On the ATP synthase delta subunit from Lachnospiraceae, the binder covers a mostly helical surface. Leucine, isoleucine, alanine and aromatic side chains give this patch a hydrophobic character, while glutamate, glutamine, asparagine and serine offer polar partners. All structures and binding effects described here are computed predictions, not measurements.

Target sequence: MSRTGRLYGDSLYDLAAGEGLEEAIREQMEQIRELFRENPAYVKLLSQPVIPLEERKKLIEEAFGSQAERYLVNFLKLLCDRGLLREYPECCRAFAARYDRDRGIVRAEAVSAVRLSEEQMEALRKKLEKFSGRQVKLSQRLDPGVLGGLRVEMEGKSLDGTVKGRLQGIAEKLNEMT

Starting minibinder, 69 residues: SNEERDELIKEIDELLEEARARGFFNLAILLIVLRFRLREYAEDGSEEAKEIRKEYAEVKKEFEEEKAQ

The predicted pose of the binder on its target:
């Protein structure tokens, strides 16, 4: 897991929140993340050492500089300057986590051997909300290797043994609903 | 010796400026990549030049569709 990407993403969030721009920047970060995924040739250009750094920064300005938030454009240039463009997805994840946390939202992931139905996911989400006292955005991931059939990760961490015991009843209830 | 290539680069730069002004980020990125390929690979008459012109026509069509919305 990238500590560097988290640090840079958190730093951008602090700047964005200080200016009231966190929603706009979150949206643009996600848009740009998808654009990078869809356009690997462009990302390769930005990462080419034979292209001078100032020219690579100009490519960023040409694509985004007129309509994207200035803090975000400068952030992309900084990542390019530091050779950290590969960390950009982690920067986005850290920014989004801070955005959700400041709004009373926690992200959780159900890692299960068998795909959970929408009804099962809603039941799990409600139990996690009661446990955490916060609004929960719950997603799922399949992992056939999960012992016991279900693991829950909250804010990027597996729940500890004490919390695990409290959630054991949830796993059993979910199995009953199948 | 590459007069057609240089003219196309000029067209791309003009469309890129309009894409920037309108916030059409994906189209701007596609144009940037096409411009690089023209400069690096595409002498007049080459297969690369032909392919790039075909791709440019598609990007220009997408630009006009986006602009019309």
């Amino acid at each position: 897991m990238s500590r560097t990407g988290r640090l840079y993403g958190d730093s951008l969030y602090d700047l964005a929140a200080g200016e009231g721009l966190e929603e706009a920047i979150r949206e643009q970060m996600e848009q740009i993340r998808e654009l990078f995924r869809e356009n690997p040739a462009y990302v390769k250009l930005l990462s080419q050492p034979v292209i001078p750094l100032e020219e690579r920064k100009k490519l960023i300005e040409e694509a985004f500089g007129s309509q994207a938030e200035r803090y975000l454009v400068n952030f992309l240039k900084l990542l390019c300057d530091r050779g950290l463009l590969r960390e950009y997805p982690e920067c986005c994840r850290a920014f989004a986590a801070r955005y959700d946390r400041d709004r009373g939202i926690v992200r959780a992931e159900a890692v299960s051997a068998v795909r959970l139905s929408e009804e099962q996911m809603e039941a799990l989400r409600k139990k996690l909300e009661k446990f955490s006292g916060r609004q929960v955005k719950l997603s799922q991931r399949l992992d056939p290797g999960v012992l016991g059939g279900l693991r829950v990760e909250m804010e990027g961490k597996s729940l500890d043994g004490t919390v695990k015991g409290r959630l054991q009843g949830i796993a059993e209830k979910l199995n009953e609903m199948t | 010796s590459n007069e057609e290539r240089d003219e196309l680069i000029k067209e791309i730069d003009e469309l890129l400026e309009e894409a920037r002004a309108r916030g059409f980020f994906n189209l701007a990125i596609l144009l940037i990549v096409l411009r690089f390929r023209l400069r690096e690979y595409a002498e007049d008459g080459s297969e690369e030049a032909k392919e790039i012109r075909k791709e440019y026509a598609e990007v220009k069509k997408e630009f006009e569709e986006e602009k019309a919305q």

The binder's second helix supplies most of the starting interface. Its Phe25 lies among target Gln31, Leu35, Phe64, Gln67 and Ala68. Binder Ile29, Ile32 and Val33 gather around target Tyr42, and binder Phe36 rests on target Leu45 and Ile51. On the same helix, Asn26 hydrogen bonds to target Asn39, and Arg35 forms a salt bridge with target Glu62. From the first helix, Arg20 leans against target Glu62, and the backbone of Ala21 hydrogen bonds to target Gln67.

Each step makes one or more mutations in the baseline, meaning the best binder design so far.

## Step 1: Leu16His

Against the target, the Leu16His variant is predicted to perform far worse than the baseline. Leu16, on the first helix, only grazes target Glu62, whereas histidine sits against it. However, binder Asp13 now lies near that like-charged glutamate, and binder Arg20, Ala21 and Phe25 lose their respective contacts with target Glu62, Gln67 and Gln31. The new contact seems to come at the cost of unsettling its surroundings, and Leu16 stays.

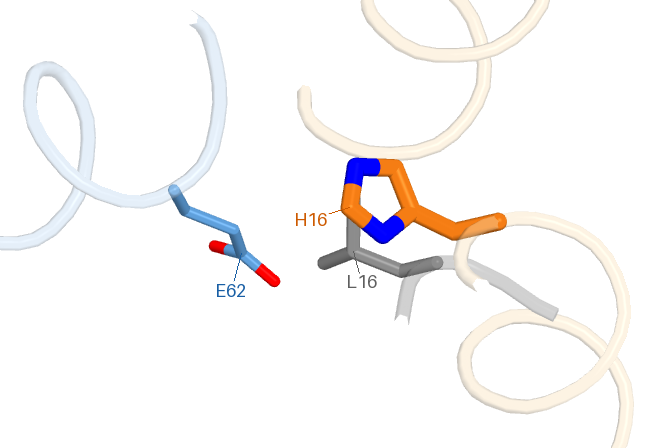
Leu16His beside target Glu62, with the old side chain in gray, the new one in orange and the target residue in blue. In every panel, a dashed line is a polar contact in that particular model; the text goes by what most predictions agree on, which may be fewer bonds.

## Step 2: Phe36Ile

Judged against the baseline, the Phe36Ile variant's predicted hold on the target is far looser. The phenylalanine ring covers target Leu45 and Ile51, but with isoleucine the binder cannot be placed reliably. Isoleucine is hydrophobic too, yet it is shorter and branches next to the backbone, so it probably cannot span the same surface. The mutation is dropped.

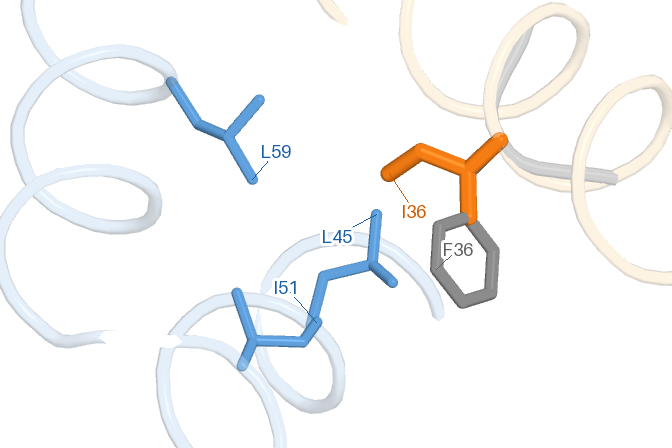
Phe36Ile laid onto the earlier design's pose, near target Leu45, Ile51 and Leu59.

## Step 3: Glu18Arg

Glu18Arg is expected to improve binding. Neither side chain at this first-helix position makes a lasting contact with the target, but nearby binder Arg20 gains a hydrogen bond from its backbone to target Ser66. The charge reversal may act indirectly, through electrostatics or the seating of the helix, although the contacts do not settle how. This variant becomes the baseline.

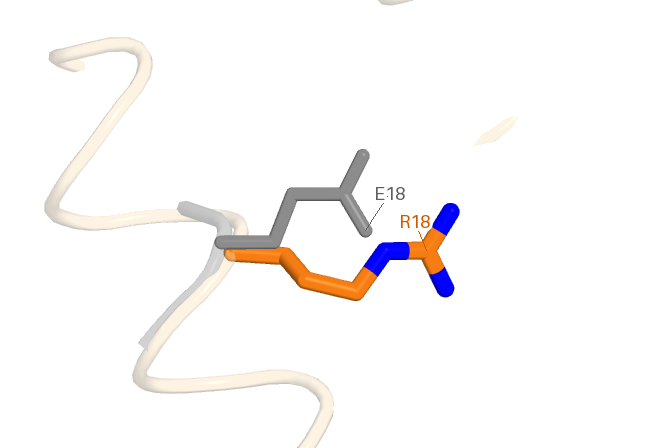
Glu18Arg, with no target residue close enough to be drawn.

## Step 4: Ile32Arg

The Ile32Arg variant is modelled as performing much worse against the target than the baseline. Ile32 sits centrally on the second helix, touching target Tyr42, Leu59, Glu62 and Ala63. With arginine the binder adopts a different pose, in which the new side chain meets target Ser11 and forms a salt bridge with target Asp14. The original, largely nonpolar site probably cannot accommodate a long charged group, so a new salt bridge is not by itself a sign of progress. Ile32 is kept.

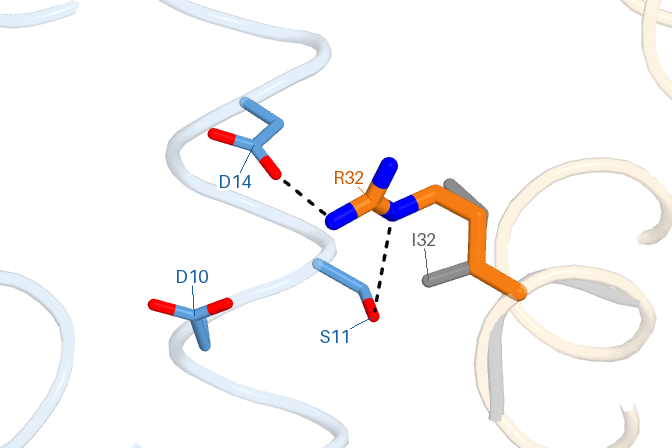
Ile32Arg near target Asp10, Ser11 and Asp14, with the old binder laid onto the new pose.

## Step 5: Arg20Glu + Phe25Ile + Phe36Ile

With Arg20Glu + Phe25Ile + Phe36Ile, the computed hold is much looser than the baseline's. No dependable pose emerges. In the baseline, binder Arg20 hydrogen bonds to the backbone of target Glu61 and Glu62, where a glutamate would probably be repelled. The rings facing target Phe64 and Leu45 also disappear. Phe36Ile is already damaging alone, so the cost of the other mutations is unknown. None is retained.

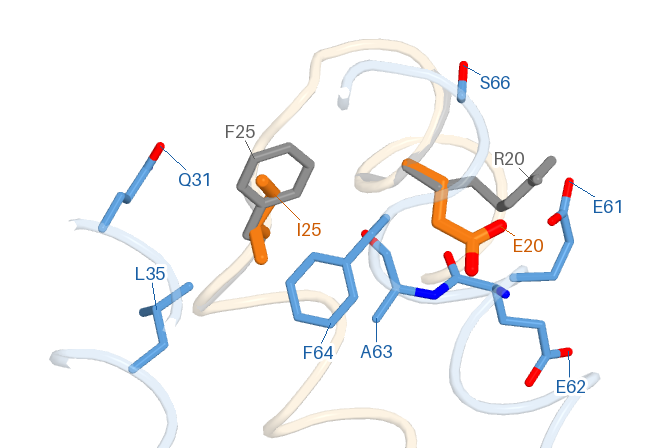
Phe25Ile and Arg20Glu laid onto the earlier pose, near target Gln31, Leu35, Glu61, Glu62 and Phe64.

## Step 6: Phe25Met

Phe25Met is expected to leave binding about as it is. Methionine preserves the ring's contacts with target Gln31, Leu35, Phe64 and Gln67, though it misses Ala68, and binder Ala21 loses its hydrogen bond to target Gln67. A long, flexible hydrophobic side chain can apparently stand in for an aromatic one here. With no clear gain, the baseline keeps Phe25.

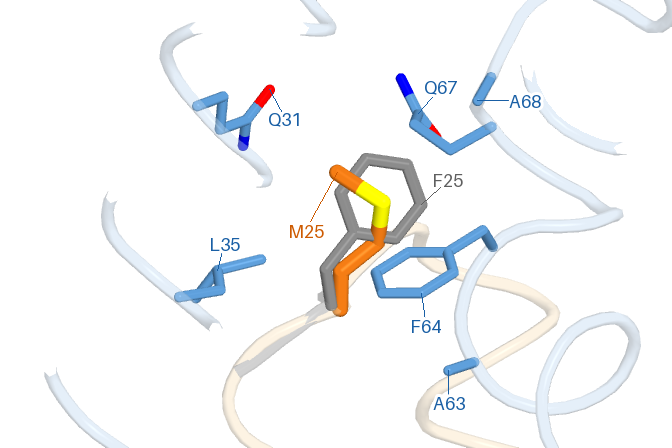
Phe25Met among target Gln31, Leu35, Phe64, Gln67 and Ala68.

## Step 7: Phe25Val

In the prediction, the Phe25Val variant performs far worse than the baseline. Valine still touches target Leu35, Phe64 and Gln67, but reaches neither Gln31 nor Ala68. Binder Ala21 again loses its hydrogen bond. Since methionine loses that bond at no evident cost, valine's short, branched shape is the likelier problem. The baseline is unchanged.

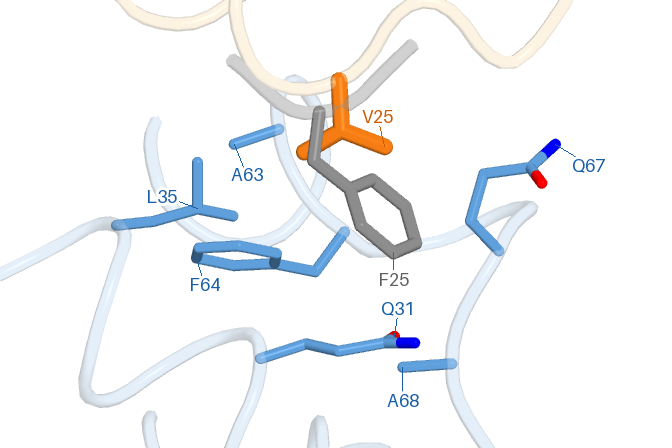
Phe25Val with target Gln31, Leu35, Phe64, Gln67 and Ala68.

## Step 8: Phe36Leu

Compared with the baseline, the Phe36Leu variant has a far looser modelled hold. The ring that lies against target Leu45 and Ile51 is gone, and the binder's placement becomes uncertain. Leucine branches farther from the backbone than isoleucine yet shares its fate, which suggests that this site needs the breadth or flat face of a ring. Phe36 stays.

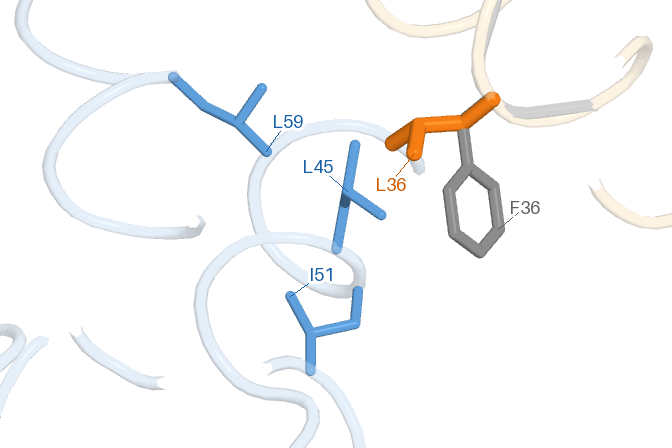
Phe36Leu laid onto the earlier pose, beside target Leu45, Ile51 and Leu59.

## Step 9: Arg22Lys + Val33Ile + Arg35Phe

Arg22Lys + Val33Ile + Arg35Phe is expected to weaken binding greatly. In the baseline, binder Arg22 brushes target Gln67, binder Val33 rests on target Ala41 and Tyr42, and binder Arg35 pairs with target Glu62. The variant has no trustworthy pose. Phenylalanine cannot form the salt bridge, making it a plausible cause, but the mutations are not separated here. All are discarded.

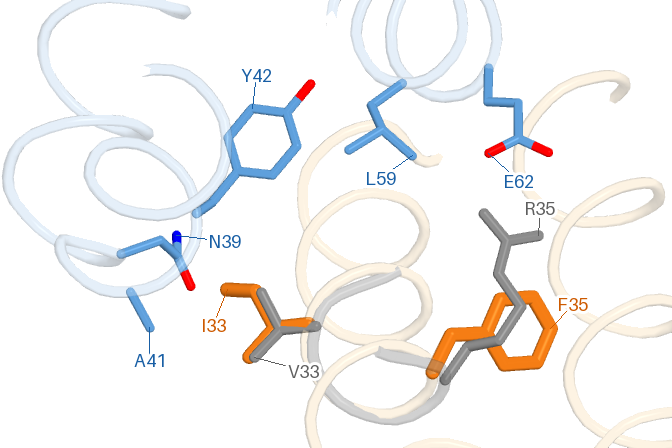
Val33Ile and Arg35Phe laid onto the earlier pose, with target Asn39, Ala41, Tyr42, Leu59 and Glu62.

## Step 10: Ala21His + Phe25Ser + Arg35Lys

Against the target, Ala21His + Phe25Ser + Arg35Lys is predicted to fare much worse than the baseline. The complex is too uncertain for new contacts to be read. Histidine adds bulk where the binder backbone meets target Gln67, serine removes the ring beside target Leu35 and Phe64, and lysine offers target Glu62 a shorter, differently shaped cation. Any of these could contribute, and none goes forward.

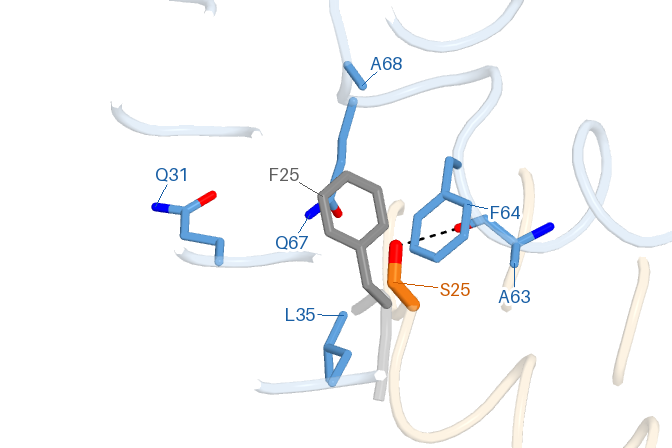
Phe25Ser with target Gln31, Leu35, Phe64 and Gln67.

## Step 11: Ile12Phe + Arg20Gln + Phe36Ile

The predicted hold of the Ile12Phe + Arg20Gln + Phe36Ile variant is far looser than the baseline's. Beforehand, binder Ile12 has no persistent target contact, while binder Arg20 engages target Glu61, Glu62 and Ser66. Afterwards the binder finds no convincing position. Phe36Ile, which takes the ring away from target Leu45 and Ile51, could explain this alone, so the step says little about its companions. The baseline stands.

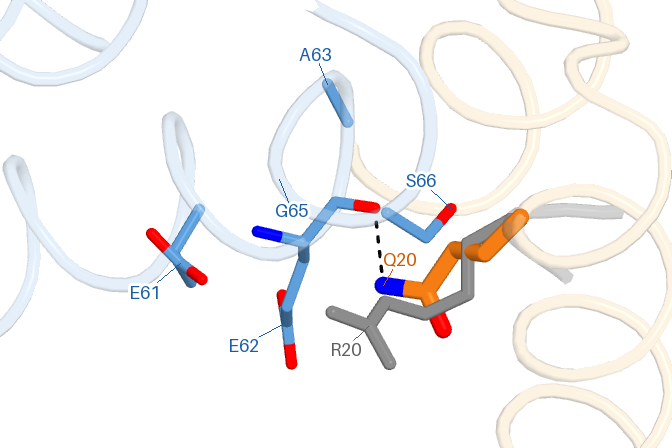
Arg20Gln near target Glu61, Glu62, Ala63, Gly65 and Ser66.

## Step 12: Arg20His

Arg20His is expected to weaken binding sharply. Histidine keeps a hydrogen bond to the backbone of target Glu62, but loses arginine's packing there and the bonds to target Glu61 and Ser66. The effect spreads: binder Ala21 releases target Gln67, and binder Phe25 leaves target Gln31 and Leu35. A short, rigid ring may be able to reach the target backbone only by shifting the binder. The mutation is set aside.

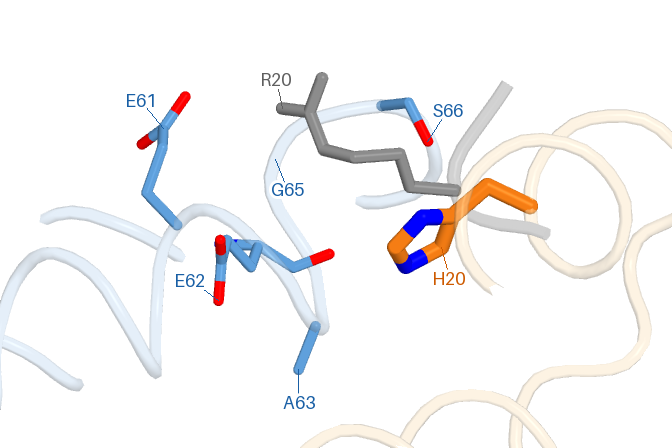
Arg20His beside target Glu61, Glu62 and Ser66.

## Step 13: Phe25Asn + Asn26Ser + Val33Ile

The Phe25Asn + Asn26Ser + Val33Ile variant is computed to perform far worse than the baseline. Binder Asn25 merely skims target Leu35, Ala63, Phe64 and Gln67. Binder Ser26 loses the hydrogen bond to target Asn39 and most of the contact with target Leu35, and binder Ala21 no longer bonds to target Gln67. Binder Ile33 retains valine's partners, target Ala41 and Tyr42. This points toward positions 25 and 26 without isolating either, and the variant is dropped.

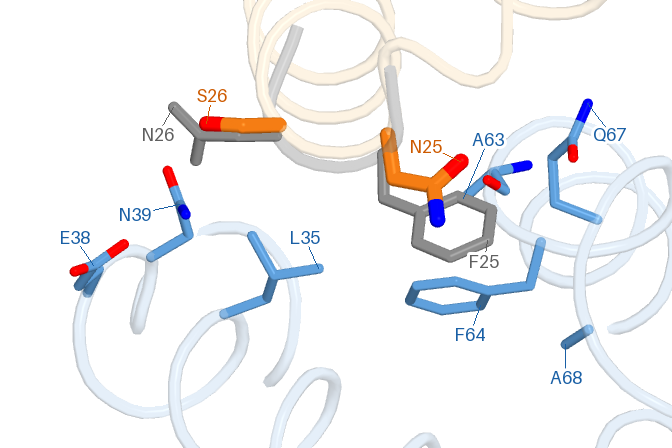
Phe25Asn and Asn26Ser with target Leu35, Asn39, Phe64 and Gln67.

## Step 14: Arg35Asn

Judged against the baseline, the Arg35Asn variant's modelled hold is much looser. Short, neutral asparagine cannot replace the salt bridge to target Glu62, and no reliable pose remains. Because this mutation comes alone, it supports the inference from step 9 that the charge pair helps anchor the second helix. Arg35 is kept.

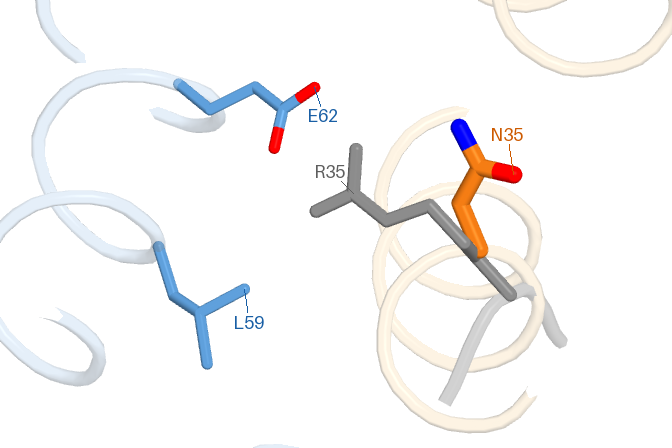
Arg35Asn near target Leu59 and Glu62.

## Step 15: Arg20Gln

Arg20Gln is expected to improve binding. Glutamine still lies against target Glu62 and hydrogen bonds to its backbone, although the bonds to target Glu61 and Ser66 are absent. Unlike histidine, it leaves neighbouring contacts intact, so a flexible hydrogen bond donor seems sufficient without a positive charge. The contacts alone do not explain the gain. A mutation discarded with its companions in step 11 now joins Glu18Arg in the baseline.

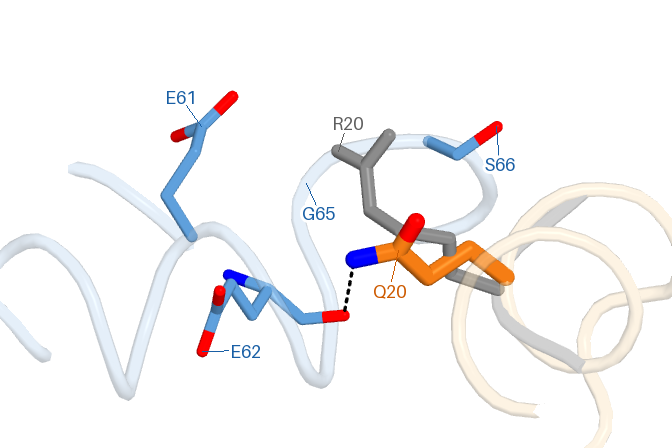
Arg20Gln with target Glu61, Glu62, Gly65 and Ser66.

## Step 16: Glu3Ser + Ala28Asn + Phe36Tyr

Against the target, the Glu3Ser + Ala28Asn + Phe36Tyr variant is predicted to perform better than the baseline. On the second helix, Ala28 hardly reaches target Glu62 and Ala63, whereas asparagine settles against Ala63 and hydrogen bonds to its backbone. Binder Tyr36 keeps an aromatic ring on target Leu45 and Ile51, and binder position 3 has no stable target contact before or after. The new hydrogen bond is an attractive explanation, but no variant isolates it. All three mutations enter the baseline.

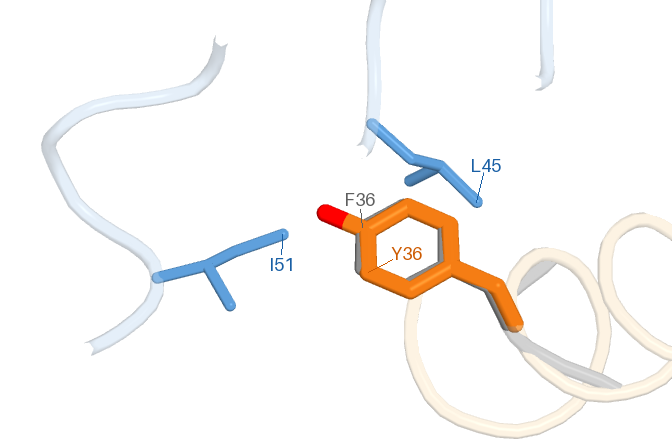
Phe36Tyr beside target Leu45 and Ile51.

## Step 17: Phe25Glu

Relative to the baseline, the Phe25Glu variant's predicted hold is far looser. Of the ring's contacts with target Gln31, Leu35, Phe64, Gln67 and Ala68, only a faint touch on Leu35 remains. Binder Ala21 loses its bond to target Gln67, and binder Asn28 parts from target Ala63. Burying a carboxylate among nonpolar groups is costly, which probably drives this region of the binder away. Phe25 stays.

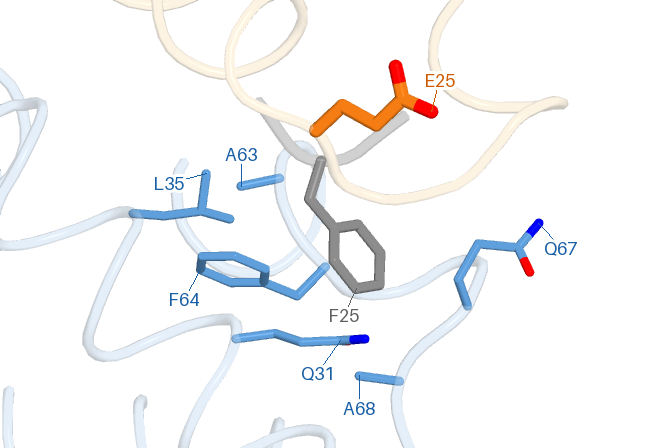
Phe25Glu with target Gln31, Leu35, Ala63, Phe64, Gln67 and Ala68.

## The resulting design

The best design overall comes from step 16 and carries Glu3Ser + Glu18Arg + Arg20Gln + Ala28Asn + Phe36Tyr. It is predicted to bind far better than the starting design, with a confidently modelled interface in which the backbone of binder Gln20 also bonds to target Ser66.

Final sequence: SNSERDELIKEIDELLERAQARGFFNLNILLIVLRYRLREYAEDGSEEAKEIRKEYAEVKKEFEEEKAQ

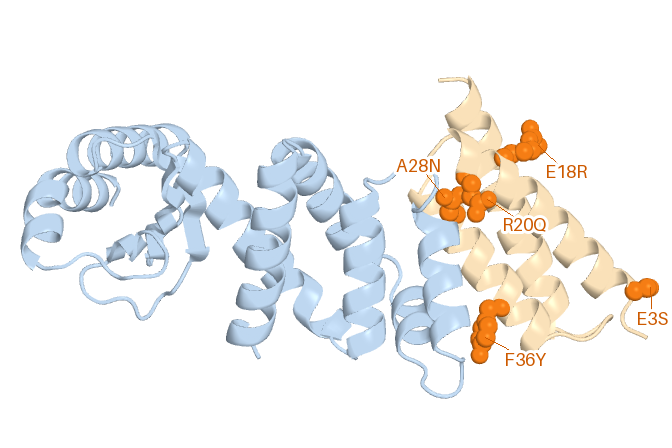
The whole final complex, with the target in pale blue, the binder in pale orange and the side chains that differ from the start as orange spheres.

The predictions favor a hydrophobic stripe along the binder's second helix. Position 25 needs a large nonpolar side chain against target Leu35 and Phe64, with phenylalanine and methionine about equal. Position 36 prefers an aromatic ring, phenylalanine or tyrosine, over target Leu45 and Ile51. Between them, binder Ile29, Ile32 and Val33 cover target Tyr42, although only Ile32 is tested alone.

Beside this stripe, the favored polar contacts are a salt bridge from binder Arg35 to target Glu62 and hydrogen bonds from binder Gln20 and Asn28 to the target backbone at Glu62 and Ala63. The evidence for Asn28 comes only from a combined change. Arginine is also preferred to glutamate at binder position 18, despite making no steady contact.

The changes to avoid in the binder, according to these predictions, are histidine at 16 or 20, small or charged residues at 25, arginine at 32, loss of the positive charge at 35, and branched aliphatic side chains in place of the ring at 36.